# Mutations in a minibinder against a DsrE/DsrF-like protein

The starting design is a 63-residue minibinder that lays two helices against a DsrE/DsrF-like family protein from Candidatus Parvarchaeota. All structures and binding outcomes described here come from computation, and none has been measured.

Target sequence: MKKTIIFVTKYTVESLYSMQALLTGASNTEVDTEIIFNGASVLAMTKQFYNKFPKADSENEYTKIIMDVWSNGEFPDWLKVMTVAKQAGRLKVYLCQPCIEIFQKKLGKLDLLDIVDGKVNGVEVFNKLKNEQDFLFVTV

Starting design: SLKEFIRTLFQSALNAMMKLYGRALKRIKKNGNYTEKQEKELEEFKEALEKMRKKARKYEKEQ

Predicted complex (target, then binder):
Amino acid sequence: MKKTIIFVTKYTVESLYSMQALLTGASNTEVDTEIIFNGASVLAMTKQFYNKFPKADSENEYTKIIMDVWSNGEFPDWLKVMTVAKQAGRLKVYLCQPCIEIFQKKLGKLDLLDIVDGKVNGVEVFNKLKNEQDFLFVTV
Amino acid sequence: SLKEFIRTLFQSALNAMMKLYGRALKRIKKNGNYTEKQEKELEEFKEALEKMRKKARKYEKEQ
Repeated sequence: MKKTIIFVTKYTVESLYSMQALLTGASNTEVDTEIIFNGASVLAMTKQFYNKFPKADSENEYTKIIMDVWSNGEFPDWLKVMTVAKQAGRLKVYLCQPCIEIFQKKLGKLDLLDIVDGKVNGVEVFNKLKNEQDFLFVTV
Repeated sequence: SLKEFIRTLFQSALNAMMKLYGRALKRIKKNGNYTEKQEKELEEFKEALEKMRKKARKYEKEQ
């Protein structure tokens, strides 16, 4: 297996934690990882909104615990794990280009975090998947 | 239980995150360059891992 592709669809605690857990696991292997942020999750990769805590998708005690340990620094959050994974040299990060364009129209100029490698659209994502013969694709 | 969830969360993640930290250090040392930003980012990650280790030990004692 040569590549893992993590497709993040929501700006929620649950989706970002799942992405973080998968990235942590993948980083312990010889497999390169790409993360593609789609929908509202593109805001997690912007200088204006990265420090807005994502909303819980559900009202349960376990999700609240994750939020607490991220906020008090007892557990590295998704951004810390992504930052170190990028320094380890096995992570590329992409954003949905139409999604970021829509949010810029509504919210004003959005500046991307340094860890972002580029923007992609649906055609580019499909061609990437079609041209890769040996990959794991996970939606979170 | 919530206590068991917290224990499992910290303990299962700690080893994998320590390995990730080690890989990042190894790559940076191999390349022979550190930016101040990269150094601060790795230090913050290390500090979080130290807090995780302390928390994991606390829950082991309560077992």

The binder's first helix runs from target Y62 and I65, past F75, to N28 and A88. The second returns along target Q87, V84, P76 and E74. Hydrophobic side chains fill much of the interface, with hydrogen bonds and salt bridges around them. Each variant is made from, and compared with, the template: the best design so far, initially the starting one.

## F10Y

Predicted binding is unchanged by F10Y. In the first helix, F10 lies against target V69, E74 and F75. Tyrosine keeps the F75 contact and hydrogen-bonds to E74 but leaves V69, an apparently even trade. The template retains phenylalanine.

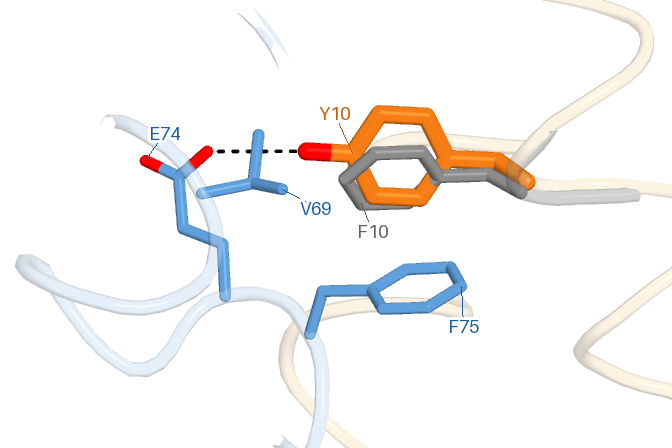
F10Y beside target V69, E74 and F75, with the old side chain in gray, the new one in orange and target residues in blue. Dashes in these pictures mark polar contacts in a single prediction; the description keeps to bonds found in a majority of the models.

## K51R

K51R, in the second helix, leaves predicted binding about the same. Lysine rests against target E74, whereas arginine hydrogen-bonds to the backbone of target G73. Either long, positive side chain seems to serve here, and lysine stays.

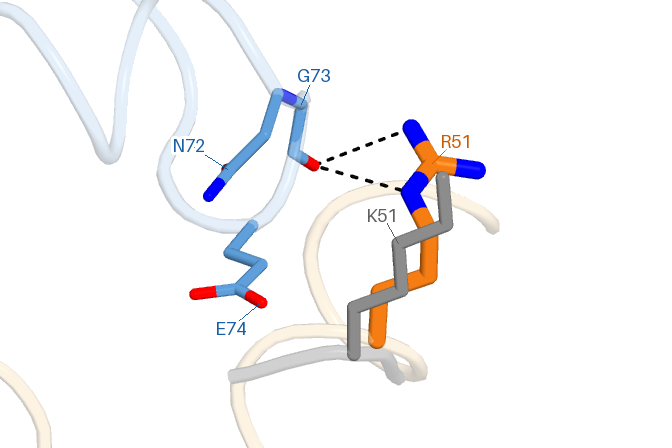
K51R with target N72, G73 and E74.

## E41Q

With E41Q, predicted binding is essentially unchanged. Glutamate and glutamine at this second-helix position both contact target T83 and hydrogen-bond to Q87, suggesting that the negative charge is dispensable. The mutation is not carried forward.

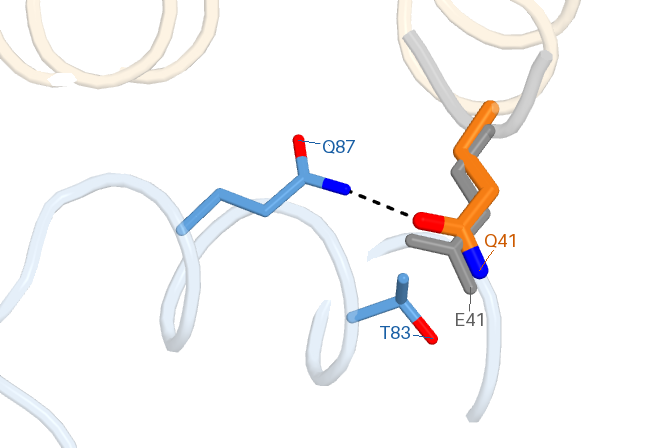
E41Q with target T83 and Q87.

## E44D

The E44D variant matches the template in predicted binding. E44, in the second helix, only grazes target K80, and the shorter aspartate makes no lasting contact with the target. There appears to be little to lose here, and glutamate is kept.

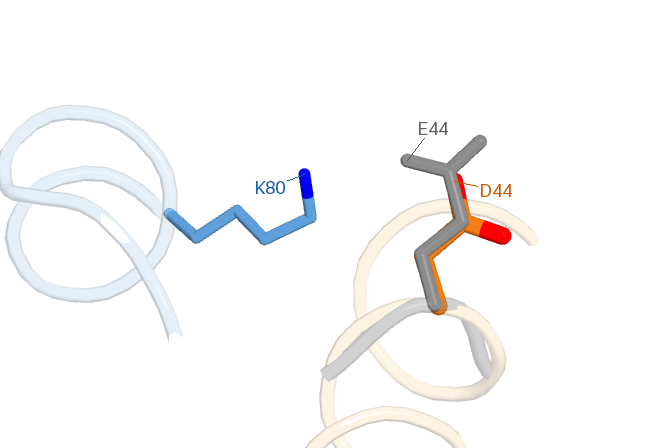
E44D near target K80.

## M52D

M52D makes predicted binding much weaker. From the second helix, methionine covers target F75 and P76. The variant cannot be placed reliably on the target, so its contacts are unknown. A likely cause is the cost of burying a short, charged side chain against a nonpolar surface. M52 remains.

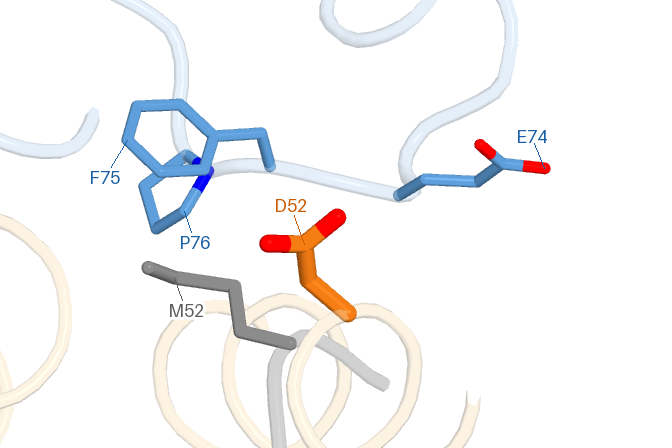
M52D with target E74, F75 and P76.

## R27K

Predicted binding holds steady with R27K. Late in the first helix, arginine hydrogen-bonds to the backbone of target Q87 and lies across A88 and G89. Lysine keeps only the A88 contact, so the others seem to add little. The template is left as it is.

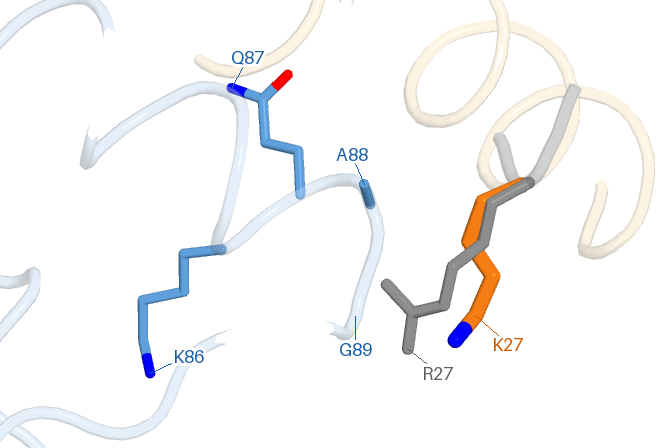
R27K with target K86, Q87, A88 and G89.

## M17W

M17W improves predicted binding. Methionine, midway along the first helix, contacts target F75 and P76. Tryptophan preserves these contacts, extends to T24 and V81, and hydrogen-bonds to Q20 and T24. Its broad ring, with a polar NH, probably fills this partly polar site more completely.

Nearby, binder L20 and R23 gain hydrogen bonds involving target N28, while R23 releases the backbone of S27 and T29, and binder L9 leaves target Y17. This variant becomes the template.

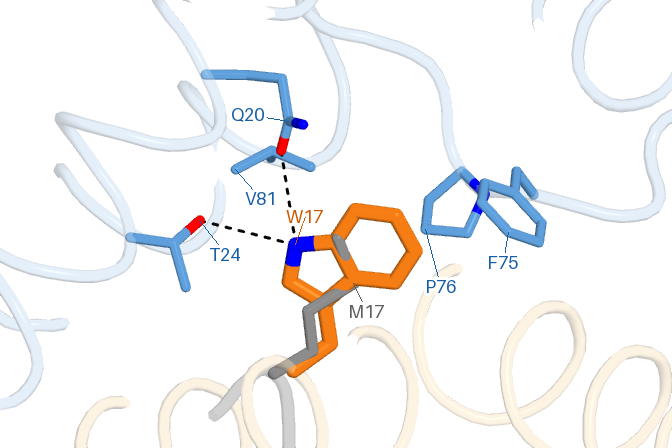
M17W with target Q20, T24, F75, P76 and V81.

## F10L

Predicted binding is reduced by F10L. In this template F10 contacts target V69 and F75, and leucine reaches only F75. Binder A13 also loses F75, and W17 loses its hydrogen bond to target Q20. Since tyrosine gives up V69 without penalty, the aromatic ring probably matters more than that contact. F10 is retained.

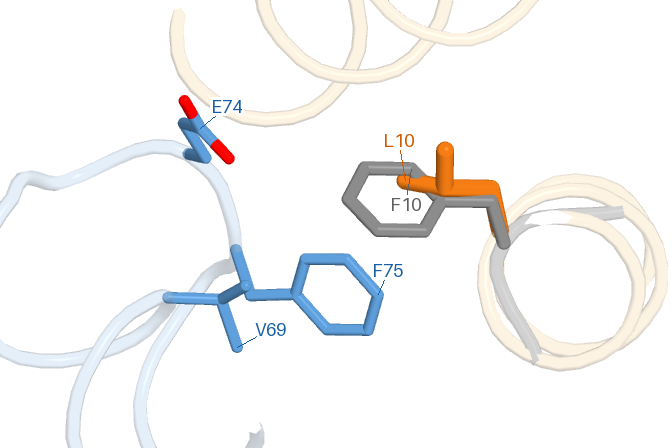
F10L with target V69, E74 and F75.

## F5S

F5S sharply reduces predicted binding. Near the start of the first helix, F5 sits against target Y62 and I65, whereas serine makes no persistent contact. Binder L2 also loses target E61 and I65, and binder I6 loses I65. The ring appears to anchor this end of the helix, and the mutation is discarded.

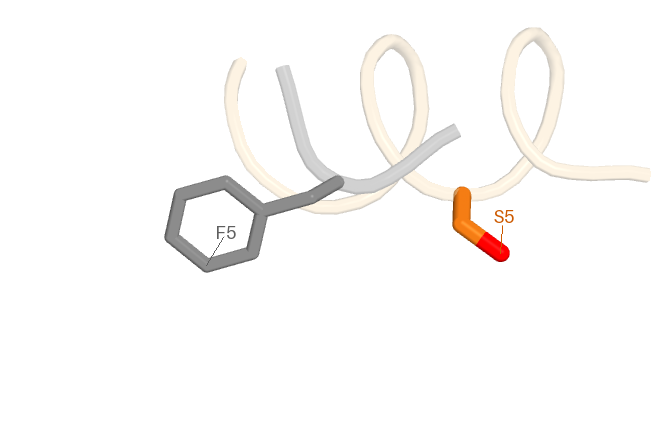
F5S, with the old binder overlaid on the new pose and no target residue near enough to draw.

## F5Y

F5Y has no appreciable effect on predicted binding. Tyrosine meets target Y62 and I65 as phenylalanine does, although binder L2 slips from target E61. Together with the serine result, this suggests that the site needs a large side chain and can accommodate a hydroxyl. Phenylalanine stays.

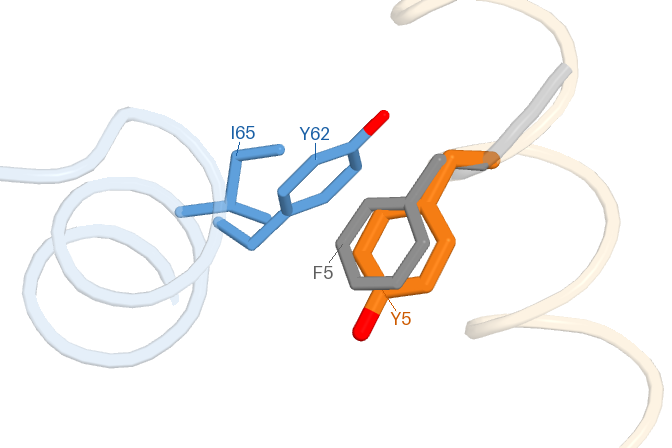
F5Y with target Y62 and I65.

## I6L

For I6L, predicted binding is about level with the template. Isoleucine, in the first helix, lies against target I65, which leucine only brushes. Binder L2 loses target E61 and binder L49 loses P76, at no evident cost. Close packing at position 6 seems unnecessary, and the template is unaltered.

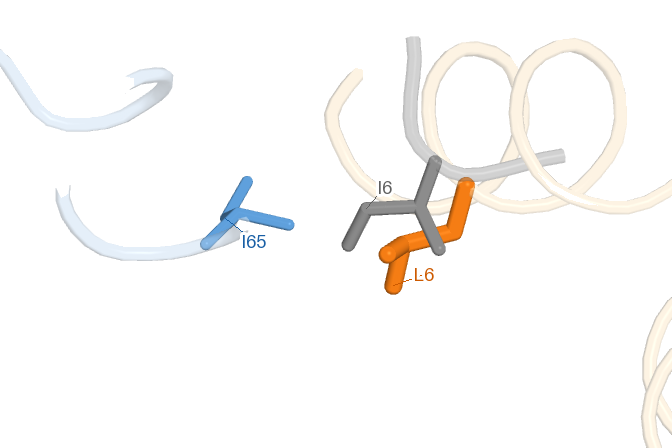
I6L beside target I65.

## L9Q

With L9Q, predicted binding is weaker. Leucine, in the first helix, contacts target F75; glutamine instead hydrogen-bonds to target Y17. Among other shifts, binder A13 leaves F75, and the hydrogen bonds from binder W17 to target Q20 and binder L20 to target N28 disappear. The new polar contact probably fails to repay the lost hydrophobic packing, and leucine is kept.

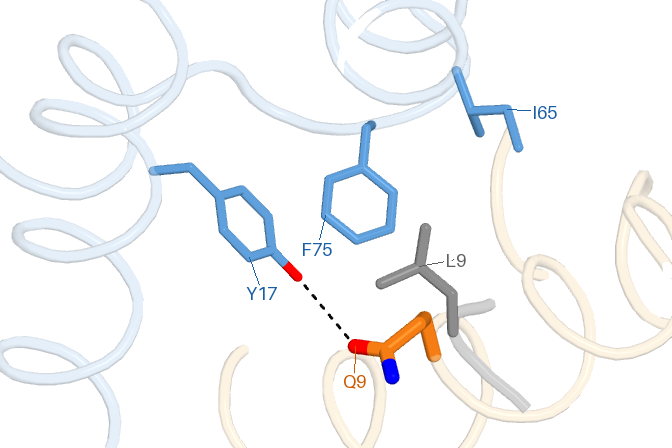
L9Q with target Y17, I65 and F75.

## K51T

K51T reduces predicted binding. Lysine now only skims target G73, and threonine skims G73 and E74, while binder W17 loses its hydrogen bond to target Q20. These contacts do not clearly explain the result. Because arginine is tolerated, a long, positive side chain may suit the vicinity of acidic E74, or threonine may suit the helix less well. Lysine remains.

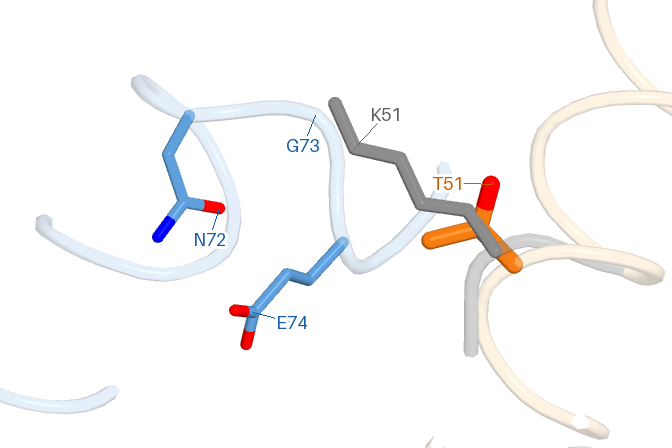
K51T with target N72, G73 and E74.

## Y21H

Predicted binding is weaker for Y21H. Both side chains, projecting from the first helix, make only glancing contact with target V84, so direct contacts offer no explanation. The effect may be indirect: binder R23 loses its salt bridge with target E30 and W17 its hydrogen bond to Q20, although binder L9 regains target Y17. Tyrosine is retained.

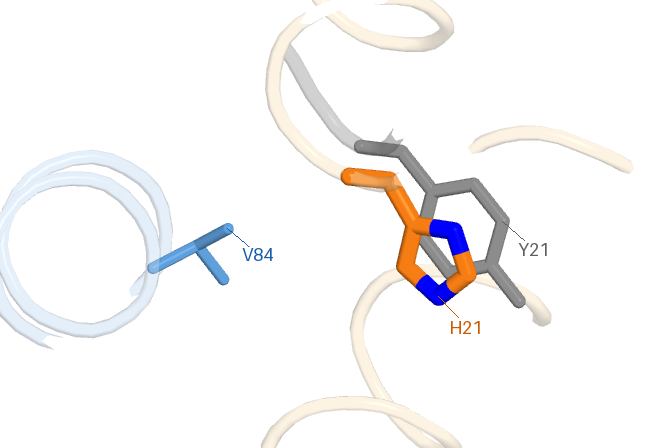
Y21H near target V84.

## K19P

K19P gives stronger predicted binding. Lysine, in the first helix, rests against target N28, which proline scarcely reaches. Binder L9 gains target I66, while binder L2 loses target E61, I6 loses I65, and W17 loses its hydrogen bond to Q20. That bond is therefore apparently not essential.

The contacts do not account for the gain. Proline usually disrupts or bends a helix, and here it might adjust how the helix sits. The variant becomes the template, carrying both M17W and K19P.

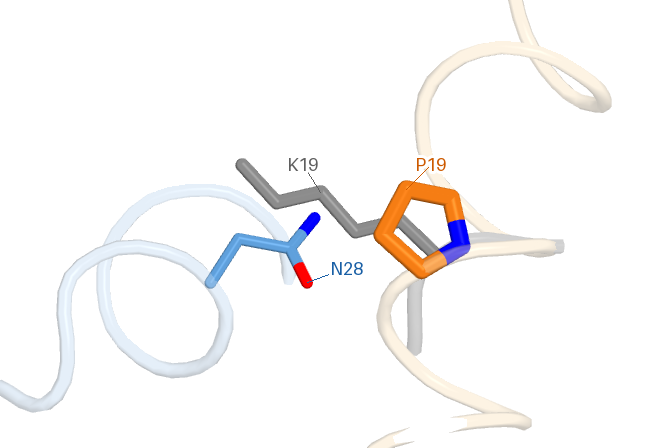
K19P beside target N28.

## L9F

L9F leaves predicted binding reduced. Leucine now contacts target I66 and F75; phenylalanine keeps F75 but exchanges I66 for target Y17. Farther along, binder R23 rearranges its hydrogen bonds and loses its salt bridge with target E30, and binder L20 loses its backbone hydrogen bond to N28. The larger ring may displace the helix. With glutamine also unfavorable, a medium-sized nonpolar side chain seems to fit best, and L9 stays.

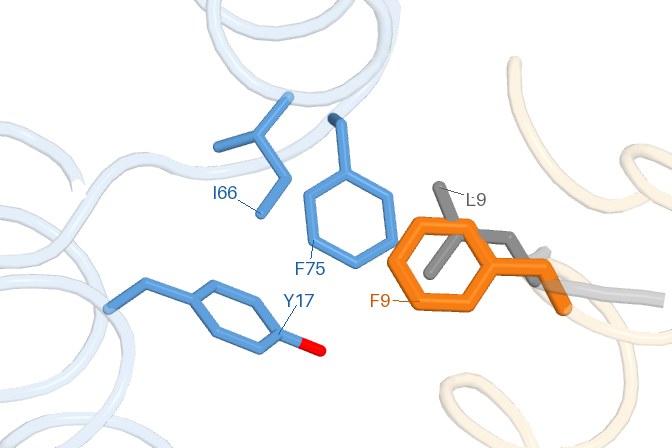
L9F with target Y17, I66 and F75.

## W17Q

Predicted binding is far weaker with W17Q. Tryptophan spans target T24, F75, P76 and V81 and hydrogen-bonds to T24, whereas glutamine retains only P76. Binder L9 moves from target I66 to Y17, and new contacts from binder L2 and I6 to target Y62 and I65, respectively, do not compensate. Read alongside methionine, this suggests that the site rewards a large hydrophobic surface. Tryptophan is kept.

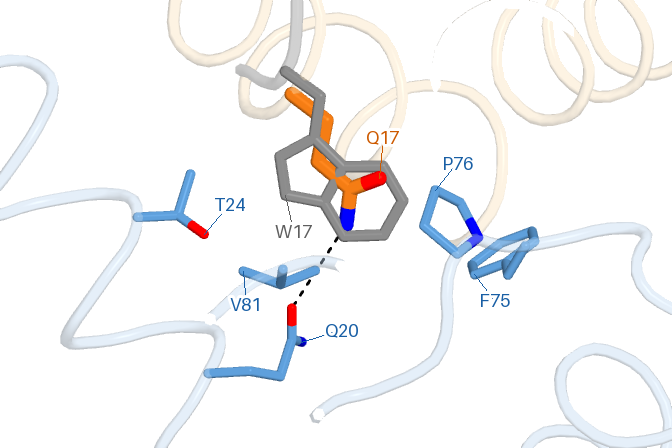
W17Q with target Q20, T24, F75, P76 and V81.

## The final design

The best design overall carries M17W and K19P. Its predicted binding is stronger than that of the starting design, and its interface is modelled with confidence.

Final design: SLKEFIRTLFQSALNAWMPLYGRALKRIKKNGNYTEKQEKELEEFKEALEKMRKKARKYEKEQ

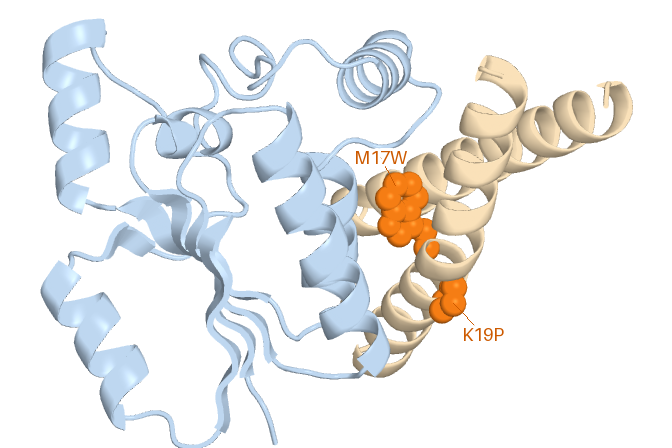
The final complex, with the target in pale blue, the binder in pale orange and the side chains that differ from the start as orange spheres.

## What this target wants from a binder

The predictions favor hydrophobic coverage of target F75 and P76, with a second anchor at Y62 and I65. On the binder, this means tryptophan at 17, methionine at 52, leucine at 9, and phenylalanine or tyrosine at 5 and 10. They also favor lysine or arginine at 51, tyrosine over histidine at 21 and proline over lysine at 19, though the reasons are less clear and the proline should not be taken as a general rule for helices.

Binder positions 6, 27, 41 and 44 tolerate the conservative mutations tried. Binder L20, L42 and F45 against target V84, and the salt bridges from binder R23, K37 and K55 to target E30, D114 and E74, respectively, are untested by direct mutation.

Above all, the predictions argue against small or polar side chains in the hydrophobic core of the interface, such as serine at 5, glutamine at 17 or aspartate at 52. They also disfavor leucine at 10, threonine at 51, and either glutamine or phenylalanine at 9. Added bulk is expected to help only where the target has room for it, and a new hydrogen bond does not by itself improve predicted binding.